Interviewer: Let's start with the surface the binder covers. What is it made of?

Designer: It is one face of a NUDIX hydrolase from Alphaproteobacteria. A helix offers greasy side chains and acids, a strand beside it offers an arginine and a threonine, and a nearby loop is rich in proline, tryptophan and acids. The binder is a nanobody, a single antibody domain with three variable loops, CDR1 to CDR3.

Interviewer: Here are the two chains we start from, each numbered straight along the sequence shown.
Target: MGDRKNTVQHAALPFRMTETGPQILLVTSRETRRWIIPKGWSKKNVEPHEMAAIEAFEEAGVRGKVKKKAVGEYRYDKRLDDGSTITCDVSVFPLEVSTELPDWPERTQRDRRWFPPAEAAMVISEPGLVDIFQKLAVKWED
Starting binder: EVQLVESGGGLVQAGGSLRLSCVASGITISGLFMAWYRQPPGNERDWVATIYGGITYYADSVKGRFTVSRDNAKNTLYLQMNSLEPEDTATYYCWDYRNDIWGQGTLVTVSS

Co-folded model of the target and the binder:
Amino acid sequence: MGDRKNTVQHAALPFRMTETGPQILLVTSRETRRWIIPKGWSKKNVEPHEMAAIEAFEEAGVRGKVKKKAVGEYRYDKRLDDGSTITCDVSVFPLEVSTELPDWPERTQRDRRWFPPAEAAMVISEPGLVDIFQKLAVKWED
Amino acid sequence: EVQLVESGGGLVQAGGSLRLSCVASGITISGLFMAWYRQPPGNERDWVATIYGGITYYADSVKGRFTVSRDNAKNTLYLQMNSLEPEDTATYYCWDYRNDIWGQGTLVTVSS
């Protein structure tokens, strides 16, 4: 394979612990309205976990404590404007939500909703991300 | 104790300019993730601008007219507001992501 564009993205997995168990916050994609986690392209001079926290604020309107170490990584195919497809690698950083803002950059472009982990796994399309949700659900039970 | 104190608000004619300041104490703001919000009378707080390191992002309604910046030596965040419109009338707040701390706000009134 020849040279490719930047294919690395960083995502936040926003979560909270409630009296009835853990929940994961998902947002809808802007165009296809599929449930996803907040993510964006890597940027020079920005740490991956910091980029994930920025995207969680911009896309989901949340803040919290983001883990410096990724919990996992997944891949998906992204369609480009010219109709071609690239495979993006997405590193995933857990973010324990402490605040949900009343307004945020992409509020009118996206829905956000809390899901129990099993339900979150049922509504997302990416198999690698399902594996990450399941891994975290096991950790949270311990 | 972390505190944020906004200042620089006031009455200004449409088309005018103001610079708001947010002085921080108890934290060093260099490189921190901070934002400006505004609350129009009788409404919720609306996001205005974000700054993190050298990255800035603006609400569509203020893009091209407002500029966020910081002076690390003075531990101060700024919002330069140009071409002000009556719809910009609001109490303006600075916000610190890390500590979830808001300032007390500074009132900006733009008259036609």
């Amino acid at each position: 394979m020849g040279d490719r564009k930047n294919t690395v993205q960083h995502a936040a997995l926003p979560f909270r612990m409630t009296e009835t168990g853990p929940q994961i916050l998902l947002v809808t994609s802007r165009e296809t309205r599929r449930w996803i986690i907040p993510k964006g392209w890597s940027k020079k001079n920005v740490e991956p976990h910091e980029m994930a926290a920025i995207e969680a604020f911009e896309e989901a309107g949340v803040r919290g404590k983001v883990k410096k170490k990724a919990v996992g990584e997944y891949r998906y195919d992204k369609r480009l404007d010219d109709g071609s497809t690239i495979t993006c690698d997405v590193s995933v950083f857990p973010l324990e939500v402490s605040t949900e803002l009343p307004d945020w950059p992409e509020r009118t472009q996206r829905d956000r909703r809390w899901f129990p982990p099993a339900e979150a796994a049922m509504v997302i399309s990416e198999p690698g991300l399902v594996d990450i949700f399941q891994k975290l659900a096991v950790k949270w039970e311990d | 104790e972390v505190q944020l104190v906004e200042s620089g608000g006031g009455l200004v004619q449409a088309g005018g300019s103001l610079r708001l300041s947010c002085v921080a104490s108890g934290i060093t703001i260099s490189g921190l993730f901070m934002a400006w919000y505004r609350q129009p009378p009788g409404n919720e707080r609306d996001w205005v601008a974000t700054i993190y390191g050298g990255i800035t992002y603006y609400a569509d309604s203020v893009k091209g007219r407002f500029t966020v910046s910081r002076d690390n030596a003075k531990n101060t965040l700024y919002l330069q507001m140009n071409s002000l419109e009556p719809e910009d009338t609001a109490t303006y707040y600075c916000w610190d992501y890390r500590n979830d701390i808001w300032g007390q706000g500074t009132l900006v009134t733009v008259s036609s």

Designer: In the modelled complex, the binder's F33 in CDR1 sits on the target's I54 and F57. In CDR2, Y52 meets E50 and I54, and Y57 rests on E58. In CDR3, W95 lies against F57, R63 and L101, while D100 pairs with R63. The framework holds the target's loop, with W47 against D103, W104 and P105. Nothing here is measured: structures and outcomes alike are computed, each change being judged by how well a structure prediction model rates the resulting interface.

Interviewer: I'm planning to introduce D100→Y in CDR3. What happens to binding?

Designer: The binder's D100 forms a salt bridge with the target's R63, hydrogen-bonds to T99 and touches both. Predicted binding decreases, and by a lot, so the baseline stays as it is. The model finds no dependable placement for Y100, so its contacts can't be read. A likely reason is that tyrosine has no negative charge to offer R63.

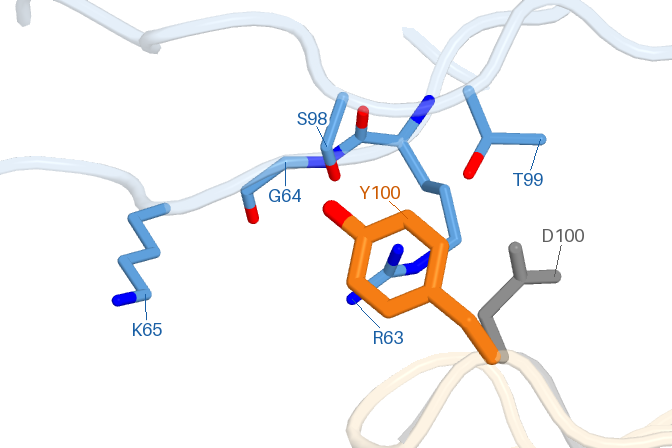
D100→Y, laid onto the earlier design's pose, with the old side chain in gray, the new one in orange and the target's R63, G64, K65, S98 and T99 in blue. Here and below, any dashes link polar atoms that lie close in one sampled model; the description keeps to bonds found in a majority of the models.

Interviewer: Next come two CDR2 changes together, Y52→N and Y57→R. Would that variant be preferred over the baseline for engaging the target?

Designer: The old Y52 hydrogen-bonds to the target's E50 and also touches I54; the old Y57 lies on E58. Yes, the double variant is predicted to bind better, and it becomes the new baseline. R57 now makes salt bridges with E58 and E106, while N52 only grazes I54. Elsewhere, the binder's E44 reaches P102, and Y97 contacts F57 and swaps a side-chain hydrogen bond to G64's backbone for one to A53's. A positive charge between two acids probably helps, but the changes arrive together, so neither can claim the gain yet.

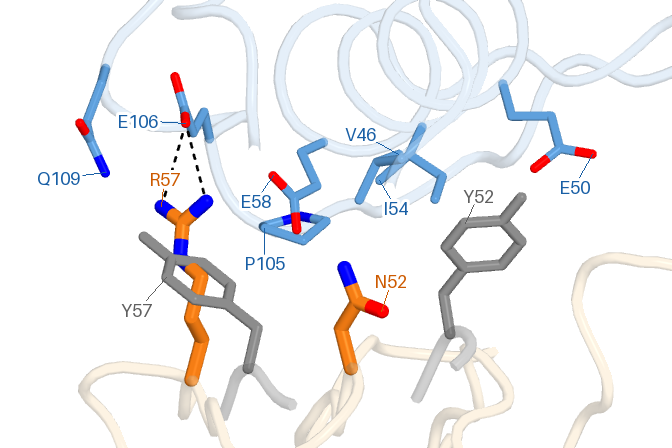
Y57→R and Y52→N in CDR2, with the target's V46, E50, I54, E58, P105, E106 and Q109.

Interviewer: I wonder if you could help me understand the effect of R57→Y, with N52 kept, on how well the binder recognises the target.

Designer: That removes the arginine that bridges E58 and E106. Predicted recognition suffers badly, and the baseline keeps R57. Y57 still rests on E58 but loses E106, and Y97 gives up its bond to A53's backbone. Tyrosine is neutral, so it can't replace the salt bridges. This isolates position 57: with N52 in place, arginine is strongly favored over tyrosine. What N52 contributes remains open.

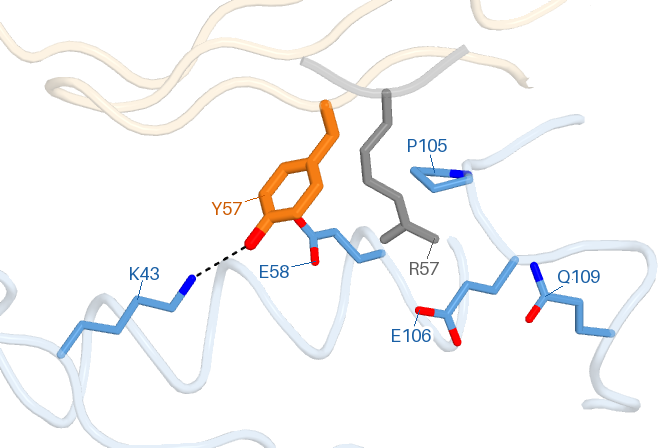
R57→Y in CDR2, with the target's K43, E58, P105, E106 and Q109.

Interviewer: If N52→S and W95→R went into the binder together, would the complex with the target be more or less stable?

Designer: N52 has only a marginal contact with I54, whereas W95 covers F57, R63 and L101. The complex is predicted to be much less stable, so both changes are dropped. Neither new side chain is placed reliably. Swapping a broad aromatic for a positive charge beside the target's R63 looks costly, though this pair alone can't separate W95→R from N52→S.

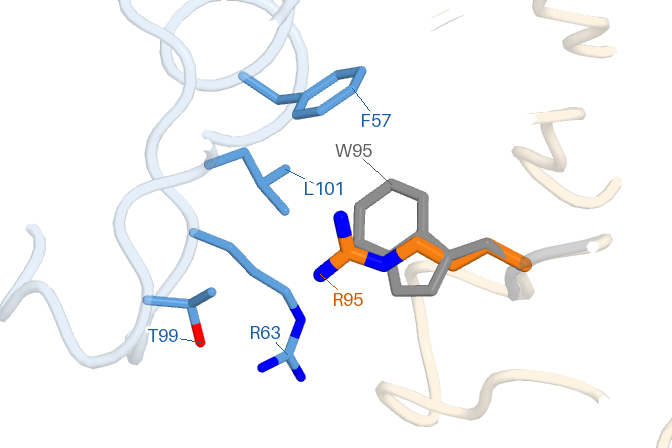
W95→R in CDR3, laid onto the earlier design's pose, with the target's F57, R63, T99 and L101.

Interviewer: I'm planning to introduce R98→E in CDR3. What happens to binding?

Designer: R98's one listed contact is a hydrogen bond from its own backbone to R63. Binding is predicted to decrease, plainly rather than drastically, and the baseline stands. E98 keeps that backbone bond. The differences lie elsewhere: R57 gains P105, but E44 loses P102, and Y97 loses both F57 and its bond to A53's backbone. The target's acidic E50 is nearby, so reversing the charge may be unwelcome, but that is a tentative reading.

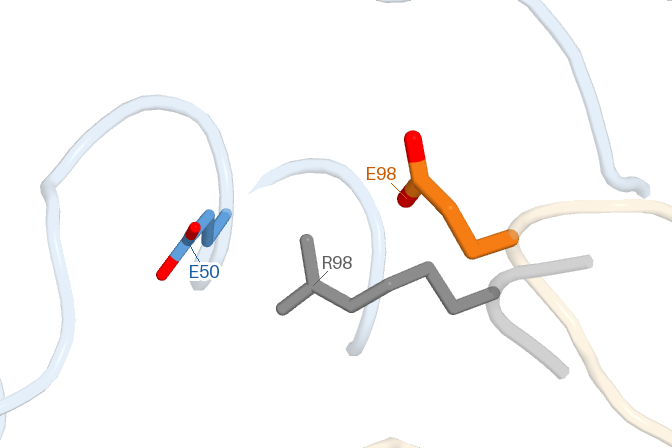
R98→E in CDR3, with the target's E50.

Interviewer: Would the Y97→M variant be preferred over the baseline for engaging the target?

Designer: Y97 does several jobs. Its side chain hydrogen-bonds to A53's backbone and lies on F57 and R63, while its own backbone bonds to R63. No, the baseline is predicted to bind better, by a clear margin, so Y97 stays. M97 touches I54 and F57 and keeps the backbone bond, but the side-chain bond to A53 is gone, and R57 no longer rests against E106. Methionine is greasy enough for this spot but lacks tyrosine's hydroxyl, which probably matters.

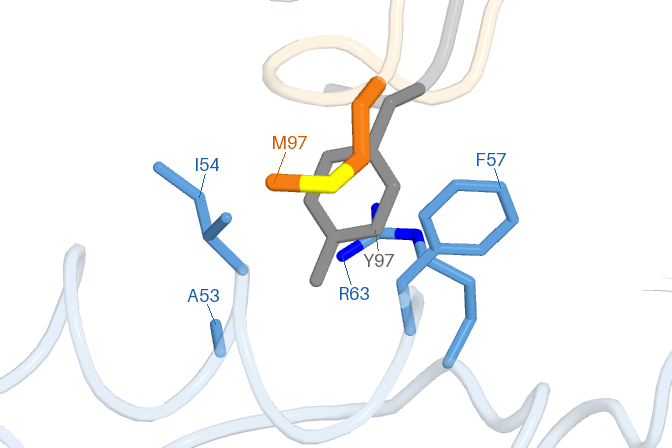
Y97→M in CDR3, with the target's A53, I54, F57 and R63.

Interviewer: I wonder if you could help me understand the effect of R57→H on how well the binder recognises the target.

Designer: Here again R57 is the residue bridging E58 and E106. Predicted recognition suffers, clearly though less drastically than with tyrosine, and R57 is retained. H57 has just a fleeting contact with E58 and none with E106. Histidine is shorter than arginine and mostly uncharged at neutral pH, so it is probably a weak stand-in.

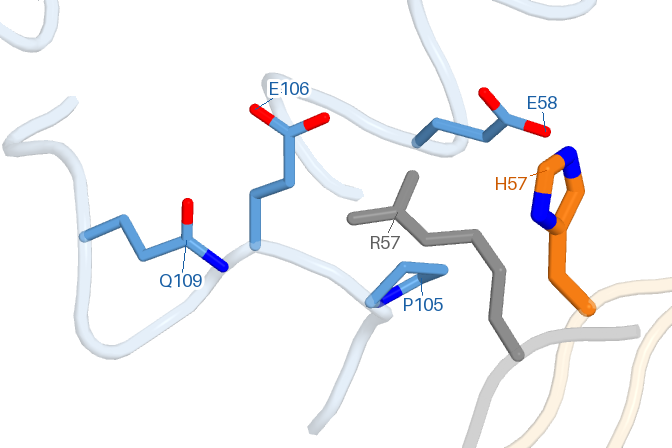
R57→H in CDR2, with the target's E58, P105, E106 and Q109.

Interviewer: If Y97→R and R98→E went in together, would the complex be more or less stable?

Designer: Y97 brings the side-chain bond to A53 and the contacts with F57 and R63; R98 brings only its backbone bond to R63. The complex is predicted to be less stable, and the baseline is unchanged. R97 reaches I54 and F57 but not A53's backbone, and E98 now sits close to E50, which carries the same charge. Both backbone bonds to R63 survive. Y37 gains L101, while R57 loses its packing on E106. Repulsion from E50 may contribute, but the pair doesn't show how much each change costs.

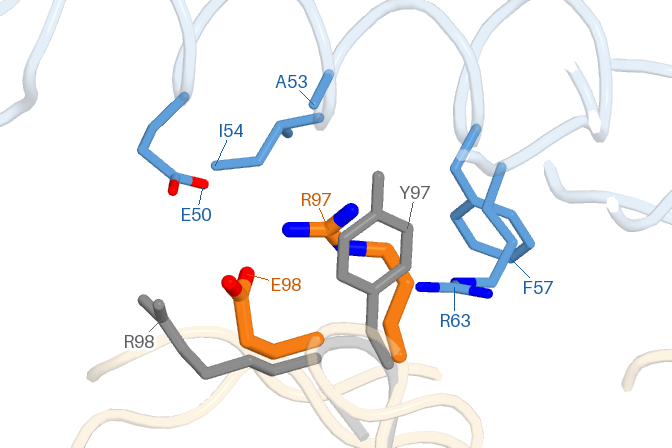
Y97→R and R98→E in CDR3, with the target's E50, A53, I54, F57 and R63.

Interviewer: I'm planning to introduce F33→L in CDR1. What happens to binding?

Designer: In the current baseline F33 touches I54, F57 and the acidic E58. Binding is predicted to increase, a clear gain, so L33 is carried forward into the new baseline. L33 keeps I54 and F57 and lets go of E58, while Y97 picks up a contact with I54. A likely reason is that the smaller greasy side chain still suits the greasy pair without pressing on an acid.

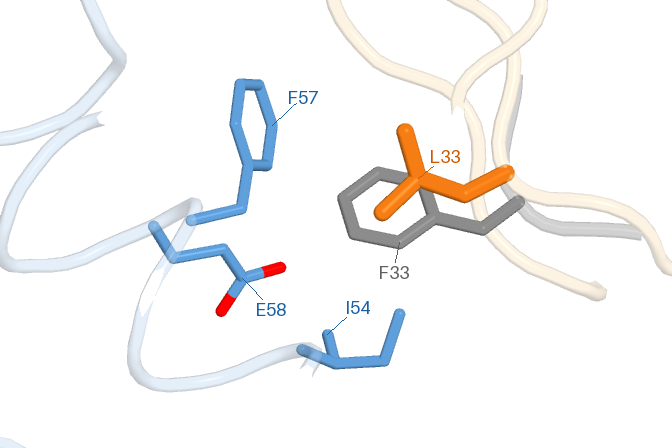
F33→L in CDR1, with the target's I54, F57 and E58.

Interviewer: Would the D100→P variant be preferred over this baseline?

Designer: D100 still has its salt bridge with R63 and its hydrogen bond to T99. No, the baseline is predicted to bind far better, and D100 stays. P100 touches R63 but makes neither polar contact, and the backbone bond from R98 to R63 disappears too. Proline's side chain has no charge to pair with an arginine, which probably accounts for much of the loss.

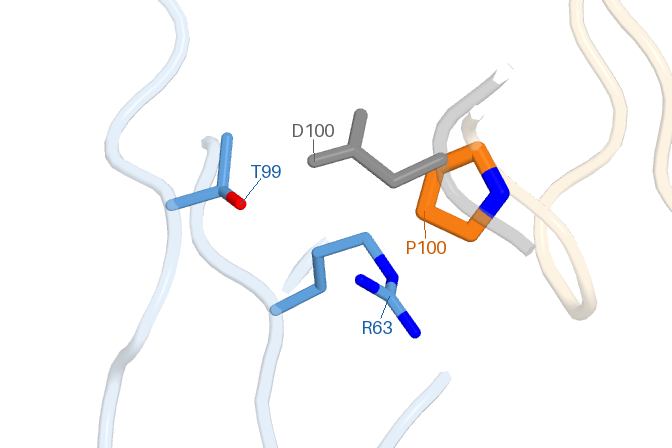
D100→P in CDR3, with the target's R63 and T99.

Interviewer: I wonder if you could help me understand the effect of R57→Y combined with R98→S on recognition.

Designer: R57 holds E58 and E106; R98 offers its backbone bond to R63. Predicted recognition suffers heavily, so neither change is kept. Y57 merely brushes E58, S98 keeps the backbone bond, and Y97 loses I54. The missing salt bridges are the likely problem, since R57→Y is also predicted to be very costly alone; what R98→S adds can't be told.

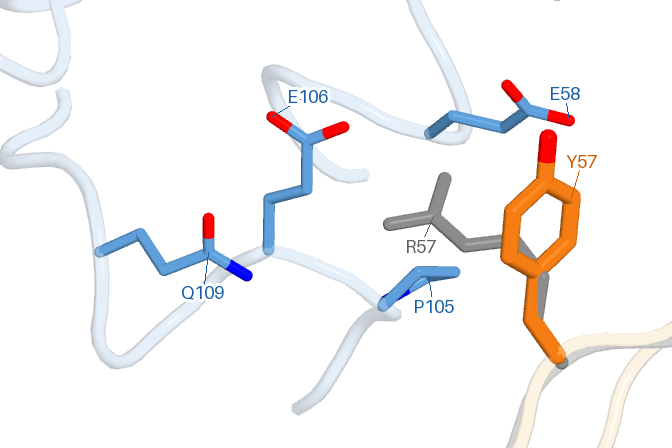
R57→Y, from the design that also carries R98→S, with the target's E58, P105, E106 and Q109.

Interviewer: If Y97→V went into the binder, would the complex be more or less stable?

Designer: Y97 now touches I54, F57 and R63 as well as bonding to A53's backbone. The complex is predicted to be much less stable, and the baseline keeps its tyrosine. V97 holds on to F57 and the backbone bond to R63, nothing more. R98 gains a salt bridge with E50, yet D100 loses its bond to T99. Valine is small and has no hydroxyl, so it probably leaves both the surface and A53 underused.

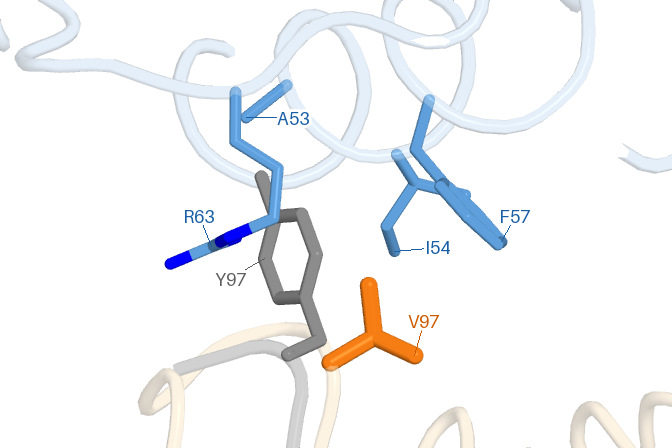
Y97→V in CDR3, with the target's A53, I54, F57 and R63.

Interviewer: I'm planning to introduce R57→Y and D100→Y together. What happens to binding?

Designer: These two residues supply the salt bridges: R57 to E58 and E106, D100 to R63. Binding is predicted to decrease sharply, and the baseline stands. Neither tyrosine is placed with any confidence. Losing charge at both sites is the probable reason, and each change is also predicted to be very harmful by itself.

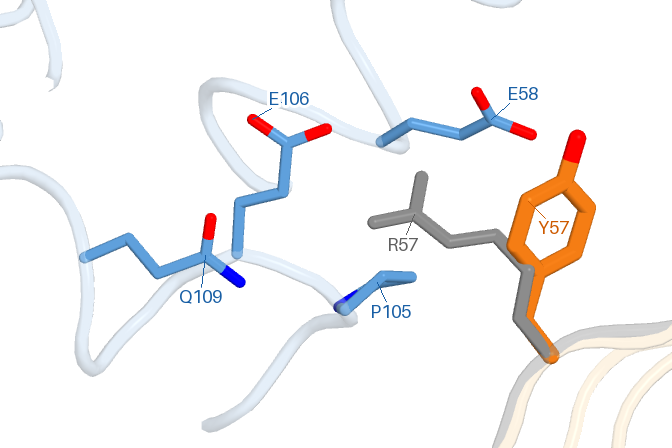
R57→Y, from the design that also carries D100→Y, laid onto the earlier design's pose, with the target's E58, P105, E106 and Q109.

Interviewer: Would the R98→N variant be preferred over the baseline?

Designer: R98 is still credited only with its backbone bond to R63. No, the baseline is predicted to bind far better, so R98 stays. N98 makes the very same backbone bond, so the contacts don't explain the drop. Loss of positive charge near E50 is possible, but unproven.

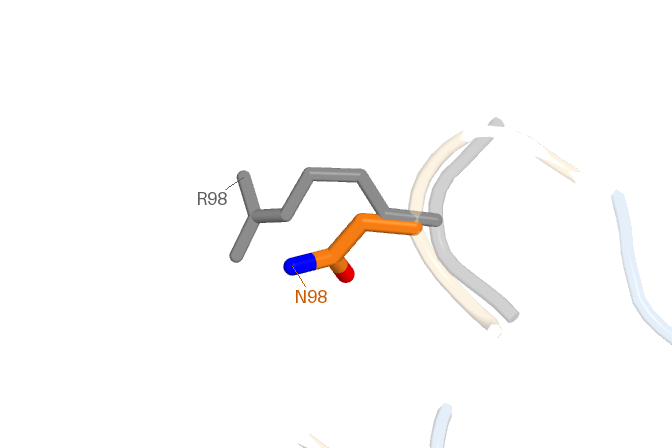
R98→N in CDR3, where no target residue lies close enough to be drawn.

Interviewer: I wonder if you could help me understand the effect of W95→L on how well the binder recognises the target.

Designer: W95 covers F57, R63 and L101. Predicted recognition suffers severely, and the tryptophan stays. L95 has no trustworthy placement. Leucine is greasy but smaller and not aromatic, so it probably can't cover the same area.

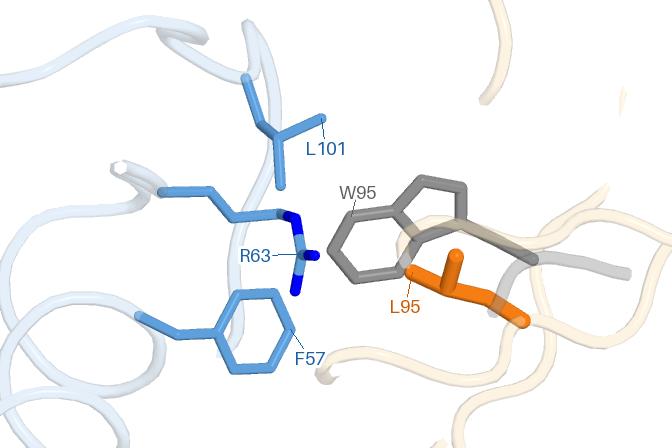
W95→L in CDR3, with the target's F57, R63 and L101.

Interviewer: That closes the series. Which design comes out on top?

Designer: The one carrying Y52→N, Y57→R and F33→L, predicted to bind far better than the start.
Final binder: EVQLVESGGGLVQAGGSLRLSCVASGITISGLLMAWYRQPPGNERDWVATINGGITRYADSVKGRFTVSRDNAKNTLYLQMNSLEPEDTATYYCWDYRNDIWGQGTLVTVSS

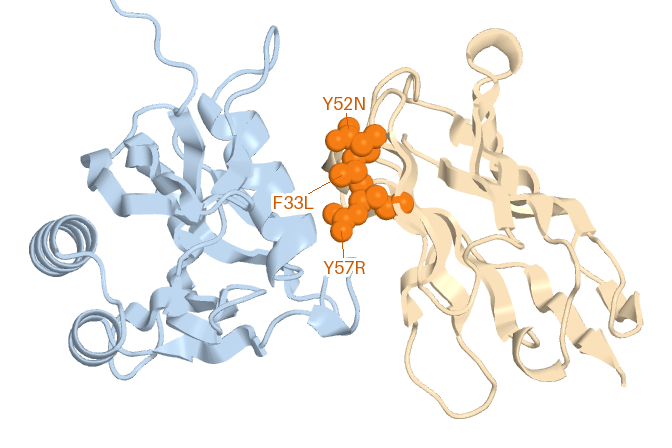
The whole final complex, with the target in pale blue, the binder in pale orange and the side chains changed from the start shown as orange spheres.

Interviewer: So what does this target want from a binder?

Designer: The predictions favor matching charge first. Position 57 needs a long, positive side chain for E58 and E106; tyrosine and histidine both fall short. Position 100 needs its acid for R63 and T99, and tyrosine and proline both cost a great deal. Position 95 wants tryptophan: leucine fails alone, and arginine fails alongside another change. Position 97 favors tyrosine, which combines an aromatic face with a bond to A53's backbone; methionine and valine lose that bond, as does arginine in a paired change. At position 33, leucine is favored over phenylalanine against I54 and F57. Arginine is the safer choice at 98, though the reason is unclear. Position 52 is unresolved, because asparagine arrives with R57 and serine is tried only with W95→R. The framework's grip on the loop around D103 goes untested, so it is sensible to leave it alone. Above all, avoid giving up charge at 57 or 100, or trimming the aromatics at 95 and 97.